Biochemist: The target is a CARD domain-containing protein from Plectus sambesii: MPLDETLKRSLDESRKDICADLNMNELVNQYLHDLLSPDEVSDIKDARGSDKTQMFFIAVKKNIRRIITFMIGLKETHHEDRFHYFCTKEFCDKLVSVLDKP

The binder is a nanobody, starting from this sequence: QVQLVESGGGLVQAGGSLRLSCAASGRTSSILLVGWFRQAPGKEREIVGAILFLGGTTYYADSVRGRVTISRDYAQNTVYLQMNSLKPEDTAVYYCAALALEPSPGSGVFEFTRYWGQGTQVTVSS

Modelled complex:
Amino acid sequence: MPLDETLKRSLDESRKDICADLNMNELVNQYLHDLLSPDEVSDIKDARGSDKTQMFFIAVKKNIRRIITFMIGLKETHHEDRFHYFCTKEFCDKLVSVLDKP
Amino acid sequence: QVQLVESGGGLVQAGGSLRLSCAASGRTSSILLVGWFRQAPGKEREIVGAILFLGGTTYYADSVRGRVTISRDYAQNTVYLQMNSLKPEDTAVYYCAALALEPSPGSGVFEFTRYWGQGTQVTVSS
């Protein structure tokens, strides 16, 4: 399910700060591998520099489950300082829909 | 594993107020969202509202908007439901629920897990 425009814009504005100093191959391998397509995994791992950051972030933003899994990876790698970039009304509403399902 | 314990239910007169508490213990670091639900006799369980466990953004169902407030004490891993201007129609068992993201034991893939408290009875007399 694609993200709402407001959440997507907010995350795009903060991509550099969110992704600063991350080991993206580690996050892919340990947390995101089973959520990403084989092509996405290969493309991210082969990319370098800012292209890697952009490919990683585009892949993570594709749906709410990927975003949440990324946040768990951030937490497990001690980057909880980035969490405030995700705490929007739109994000809350999407999690409510998951909790409130039959 | 996460355990949730509700408290603060009881009997209150119409127009009164009540504050419910939901204390979380265990692997609370995996919690994303805490919600309050209620189920009246003969009715389906319905969401009352929710709060992001980190960050504090809230959601409220239309049926209670303006009468309830959800807050958290992050240091104590506790979420509160403040209910004001109570009506007999608010009589229900109130449940606390948590949405967590945890690795599946069999596959290791992270999946959503829902945890529920045992519920606390709220009775509003006319």

Where does it sit?

Structural biologist: Numbering each chain sequentially, it covers the target's helical stretches around Ile64 to Lys75 and Phe83 to Asp100, plus adjoining loop residues. The surface is largely hydrophobic, and all three CDRs and some framework residues meet it. Every structure and outcome here is a computed prediction, untested by experiment.

Biochemist: What does p.Leu99Asn do in CDR3?

Structural biologist: The variant is predicted to bind much more weakly. The binder's Leu99 rests against the target's Leu95, Val98 and Leu99, while asparagine yields no reliable pose. A polar amide probably suits that oily patch poorly.

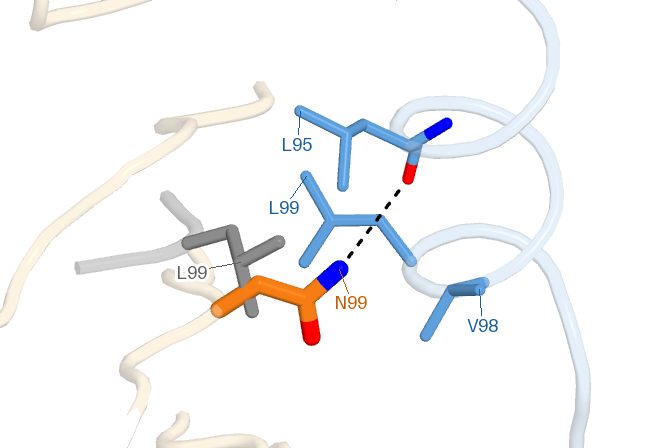
The p.Leu99Asn site with target Leu95, Val98 and Leu99; close-ups show the old side chain in gray, the new in orange and target residues in blue. Only one of the repeated predictions is pictured each time, with dashes for its possible hydrogen bonds; the description keeps to bonds found in a majority of the models.

Biochemist: And p.Leu52Thr in CDR2 together with p.Leu101Ile in CDR3?

Structural biologist: Predicted binding is about the same. Thr52 keeps target Cys92 but loses Cys87 and Phe91, while Ile101 keeps target Ile68 but loses Thr69. The pair is tolerated, though the separate effects are unknown.

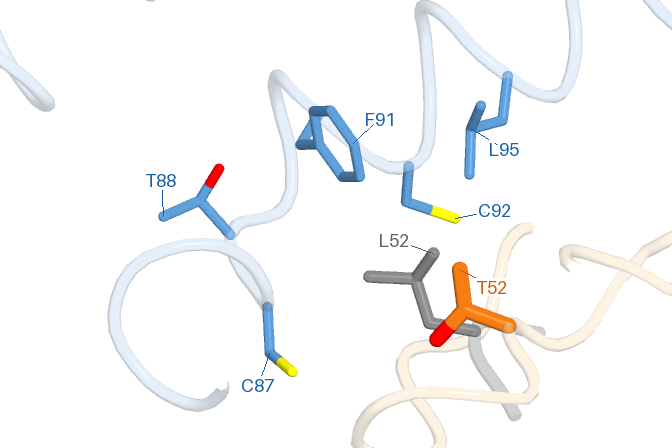
The p.Leu52Thr site with target Cys87, Phe91 and Cys92.

Biochemist: What about p.Thr57Ser in CDR2?

Structural biologist: The predicted effect is neutral. Threonine hydrogen-bonds to the backbone of target Cys87 and lies against Cys92; serine only grazes those two and Thr88. That hydrogen bond seems dispensable here.

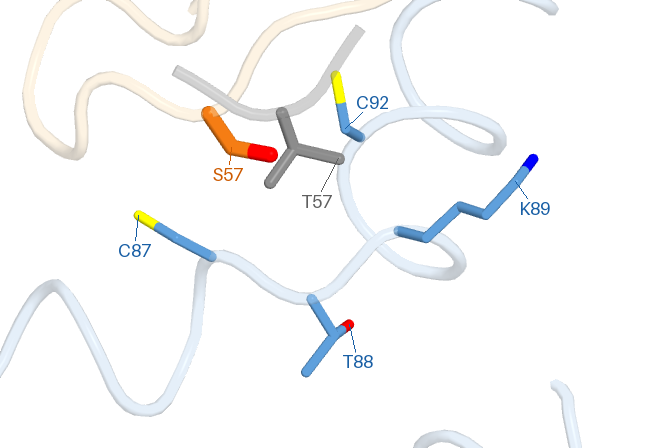
The p.Thr57Ser site with target Cys87, Thr88 and Cys92.

Biochemist: How does p.Leu33Ser fare in CDR1?

Structural biologist: It is predicted to bind far worse. The leucine nestles among target Leu95, Val96 and Leu99, and with serine the complex has no dependable arrangement. A small hydroxyl side chain presumably cannot replace that nonpolar surface.

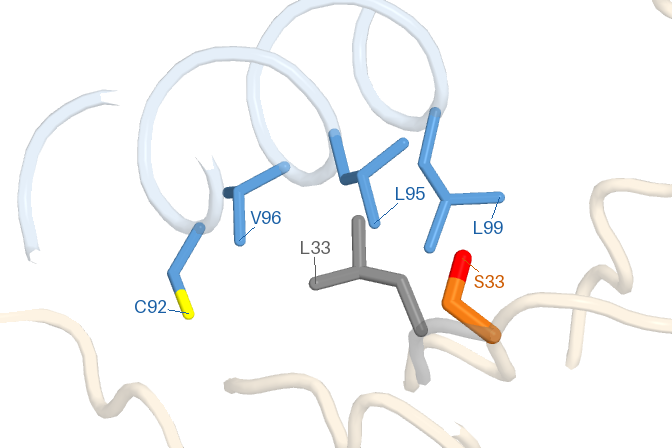
The p.Leu33Ser site with target Leu95, Val96 and Leu99.

Biochemist: And p.Ser29Leu, in the same loop?

Structural biologist: Predicted binding hardly changes. Serine has no consistent target contact, and leucine merely brushes the target's Lys75 and Glu76, charged residues that probably offer it little burial.

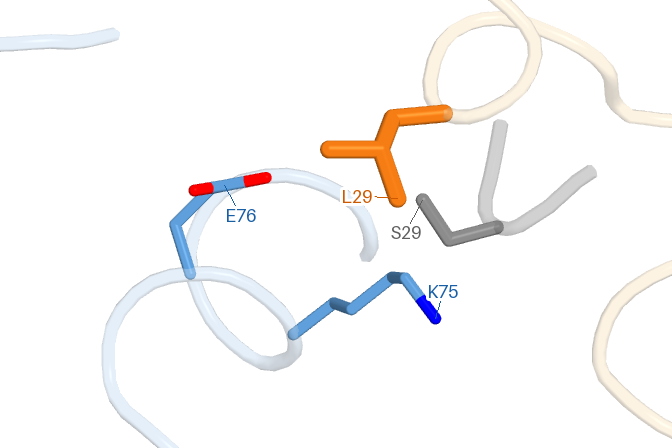
The p.Ser29Leu site with target Lys75 and Glu76.

Biochemist: What happens with p.Leu33Asp?

Structural biologist: The predicted effect is strongly negative. Leucine's fit against target Leu95, Val96 and Leu99 again gives way to an uncertain pose. Burying a carboxylate is costly, but neutral serine also fares badly, so lost hydrophobic packing is the likely common cause. The starting sequence remains the working design.

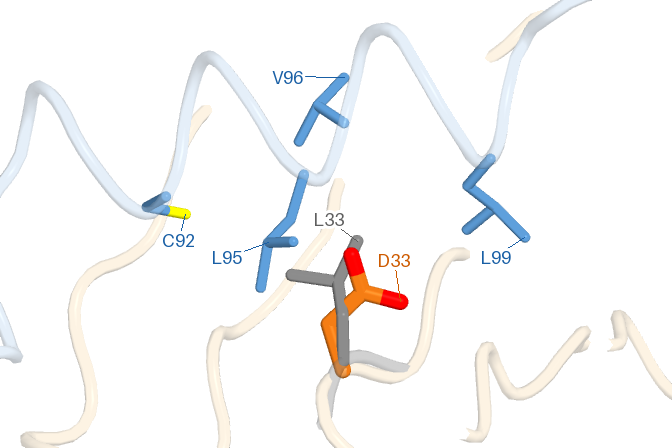
The p.Leu33Asp variant laid onto the earlier design's pose, with target Leu95, Val96 and Leu99.

Biochemist: What does p.Leu54Phe do in CDR2?

Structural biologist: This variant is predicted to bind more tightly and becomes the working design. Leucine reaches only target Phe83, whereas phenylalanine also meets Met71, Cys87 and Phe91. The broad ring plausibly fills this aromatic, sulfur-containing patch better, outweighing the lost packing between binder Arg114 and target Lys101.

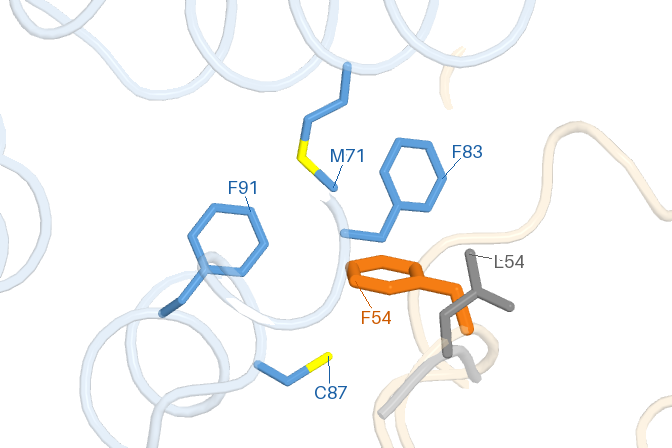
The p.Leu54Phe site with target Met71, Phe83, Cys87 and Phe91.

Biochemist: With that in place, what about p.Ala50Trp in CDR2?

Structural biologist: Binding is predicted to be much weaker. Alanine just skims target Val96, and tryptophan leaves no credible pose. There is probably too little room for an indole ring.

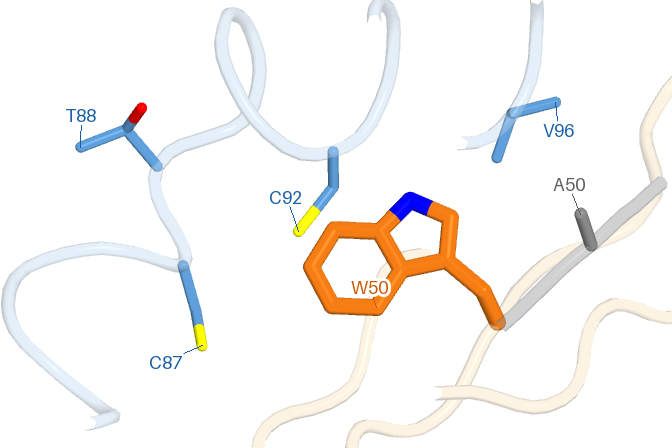
The p.Ala50Trp site with target Cys92 and Val96.

Biochemist: And p.Leu52Ile?

Structural biologist: It is predicted to bind worse. Isoleucine retains target Cys92 but gives up Cys87 and Phe91. Binder Thr57 loses its hydrogen bond, and binder Leu99 leaves target Leu95, although Phe54 gains that residue and Arg114 regains target Lys101. The earlier threonine variant sheds the same contacts at position 52 without penalty, in a different background, so those losses alone don't explain this.

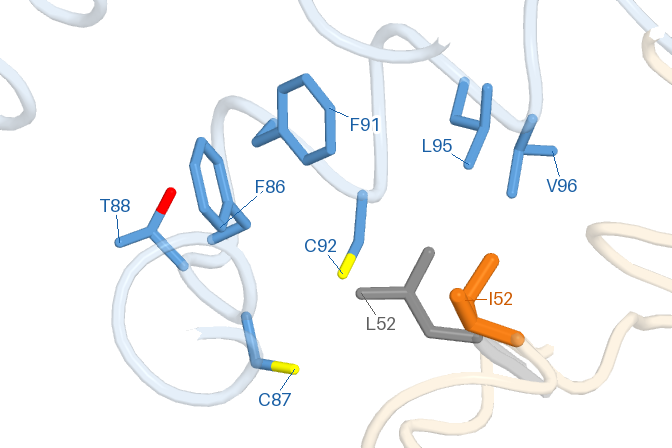
The p.Leu52Ile site with target Cys87, Phe91, Cys92 and Leu95.

Biochemist: How about p.Arg114Asn in CDR3?

Structural biologist: The predicted effect is negative, and large. Arginine hydrogen-bonds to the backbone of target Leu99 and Lys101; asparagine keeps only the packing against Leu99, probably because it is too short to make those bonds. Elsewhere, binder Leu33 loses target Val96, Ile47 shifts from target Asp100 to Val96, and Thr57 replaces Phe54 in packing against target Cys87.

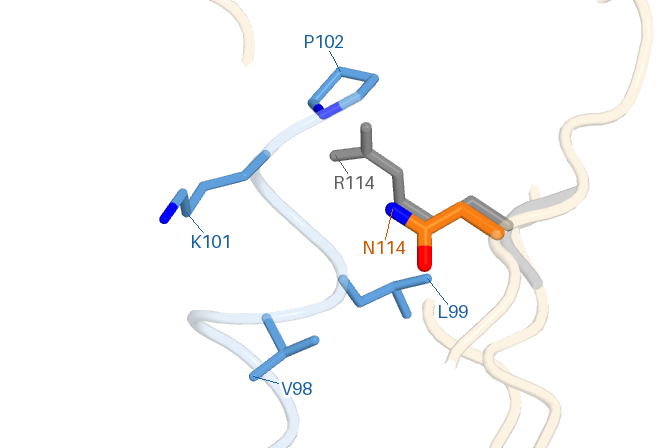
The p.Arg114Asn site with target Leu99, Lys101 and Pro102.

Biochemist: What comes of p.Gly35Arg in CDR1?

Structural biologist: That variant is predicted to bind far more weakly. Glycine makes only glancing contact with target Leu99, and arginine gives no trustworthy pose. A long, charged side chain likely crowds this close approach.

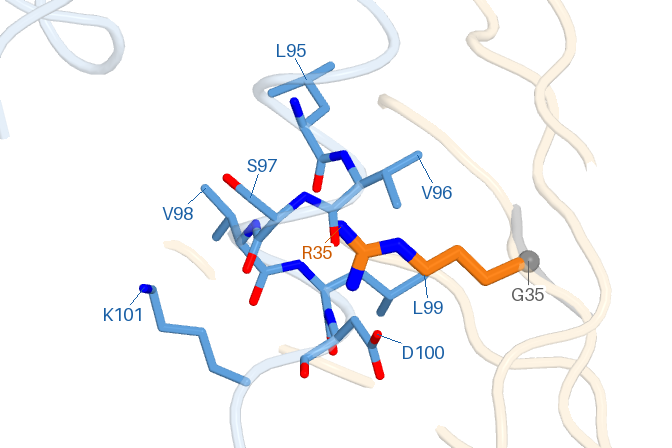
The p.Gly35Arg variant laid onto the earlier design's pose, with target Val96, Leu99 and Asp100.

Biochemist: And p.Leu52Trp?

Structural biologist: It is predicted to bind much worse. Leucine fits against target Cys87, Phe91 and Cys92, but tryptophan leaves the pose unresolved. The space may be too narrow for so large a ring.

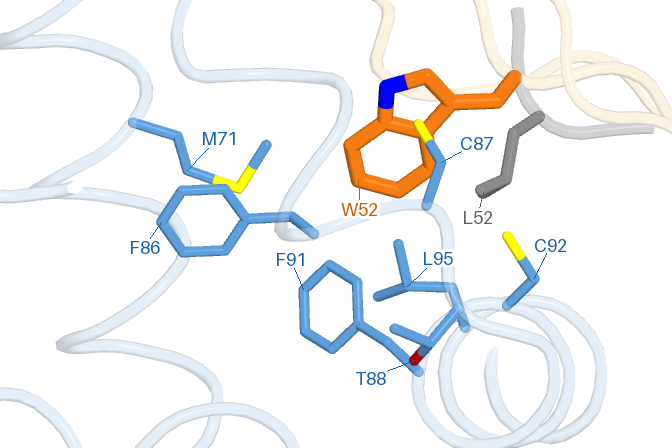
The p.Leu52Trp site with target Cys87, Phe91 and Cys92.

Biochemist: What about p.Phe112Leu in CDR3?

Structural biologist: The predicted effect is negligible. Phenylalanine leans on target Ile64 and Val98; leucine lightly touches those and Ile68. Binder Val109 gains target Leu35 and Arg114 regains target Lys101, while the two chains' Leu99 residues part. These shifts may offset one another.

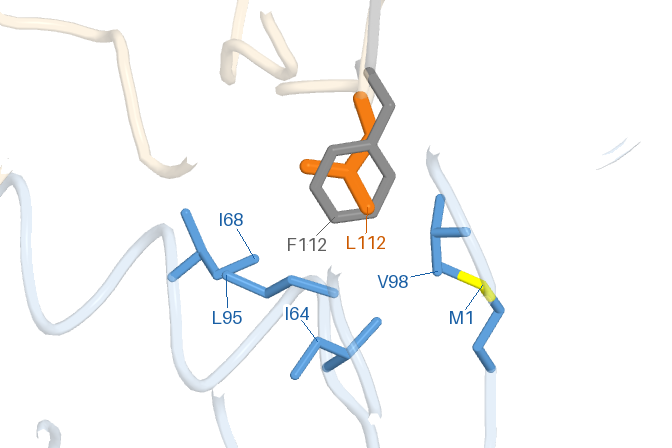
The p.Phe112Leu site with target Ile64, Ile68 and Val98.

Biochemist: How does p.Leu99Ile compare?

Structural biologist: It is predicted to bind more weakly. Isoleucine holds on to target Val98 and Leu99 but misses Leu95. Together with the asparagine result, this suggests that shape matters here as well as hydrophobicity.

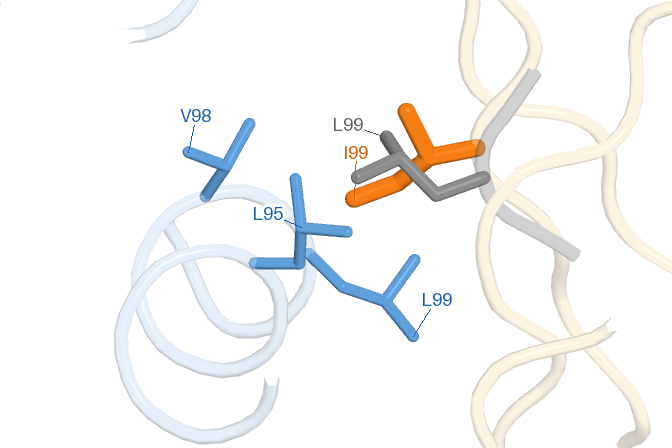
The p.Leu99Ile site with target Leu95, Val98 and Leu99.

Biochemist: What if p.Gly35Leu comes with p.Leu101Asn?

Structural biologist: The predicted effect is sharply negative. In the working design, Gly35 grazes target Leu99 and Leu101 lies on target Ile68 and Ile72; the variant has no well-defined pose. Crowding at 35, polarity at 101 or both could be responsible.

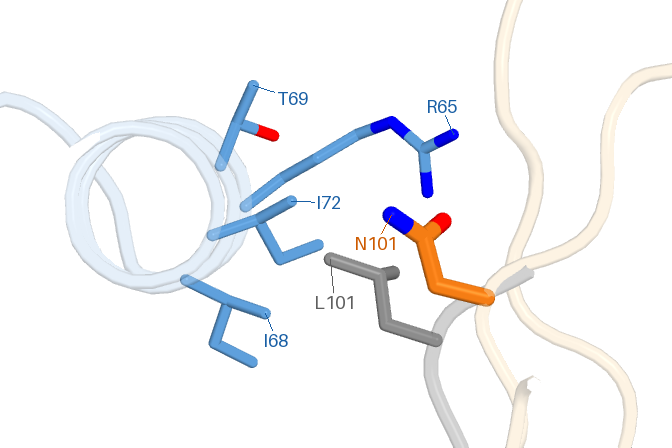
The p.Leu101Asn site with target Ile68 and Ile72.

Biochemist: And p.Val109Ile in CDR3?

Structural biologist: Predicted binding stays roughly level. Valine skims target Leu35 and Arg65, and isoleucine skims Asp34 and Arg65. So peripheral a position probably buries little of the added carbon.

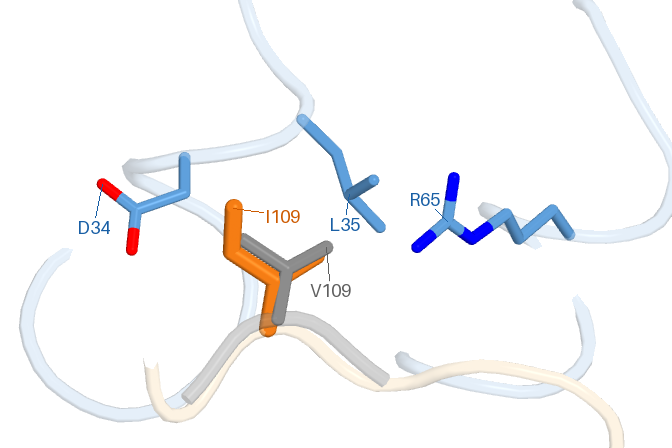
The p.Val109Ile site with target Asp34, Leu35 and Arg65.

Biochemist: What about p.Gly56Asp in CDR2 with p.Leu101Phe?

Structural biologist: The variant is predicted to bind much more tightly, and both mutations enter the working design. Position 56 has no consistent target contact before or after. Phe101 keeps target Ile68 and Ile72 and adds Arg65, whose long side chain can lie against a ring. Binder Leu32 gains target Leu95 and Phe54 gains Phe86, while Leu52 loses Phe91. The new ring is a plausible contributor, but neither mutation appears alone, so the credit cannot be assigned.

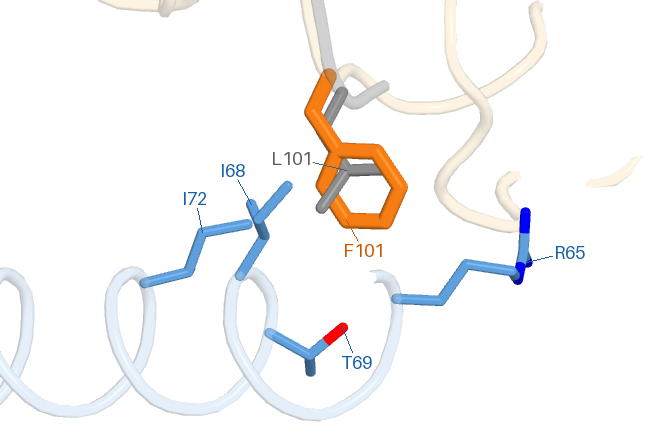
The p.Leu101Phe site with target Arg65, Ile68 and Ile72.

Biochemist: Which design is best overall?

Structural biologist: The one combining p.Leu54Phe, p.Gly56Asp and p.Leu101Phe, which is predicted to bind far better than the start: QVQLVESGGGLVQAGGSLRLSCAASGRTSSILLVGWFRQAPGKEREIVGAILFFGDTTYYADSVRGRVTISRDYAQNTVYLQMNSLKPEDTAVYYCAALAFEPSPGSGVFEFTRYWGQGTQVTVSS

Its interface is modelled with confidence. Target Arg65 also forms a salt bridge with binder Glu111 and a hydrogen bond with the backbone of binder Phe110.

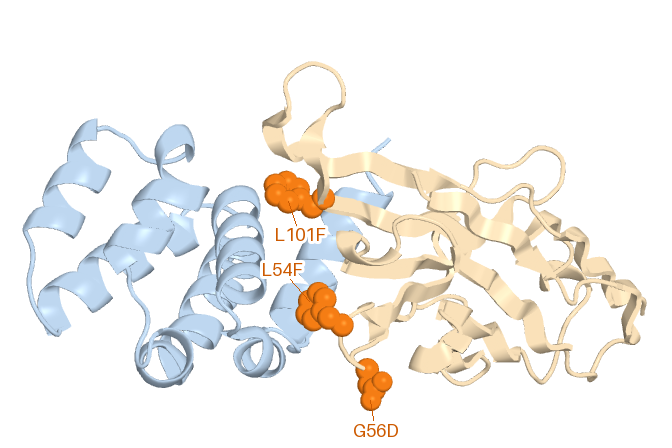
The whole final complex, with the target pale blue, the binder pale orange and side chains differing from the start as orange spheres.

Biochemist: So what does this target want from a binder?

Structural biologist: The predictions favor leucines at binder positions 33 and 99, covering the target's Leu95, Val96, Val98 and Leu99, and arginine at 114 to reach the backbone just beyond. They favor phenylalanine at 54 against target Met71 and Phe91 and, with Asp56 accompanying it, phenylalanine at 101 over target Ile68 and Ile72. Leucine remains the safest choice at binder position 52, while 29, 57, 109 and 112 tolerate the substitutions tried without gain. The predictions disfavor polar residues at 33 or 99, isoleucine at 52 or 99, a short side chain at 114, and added bulk at 35, 50 or 52.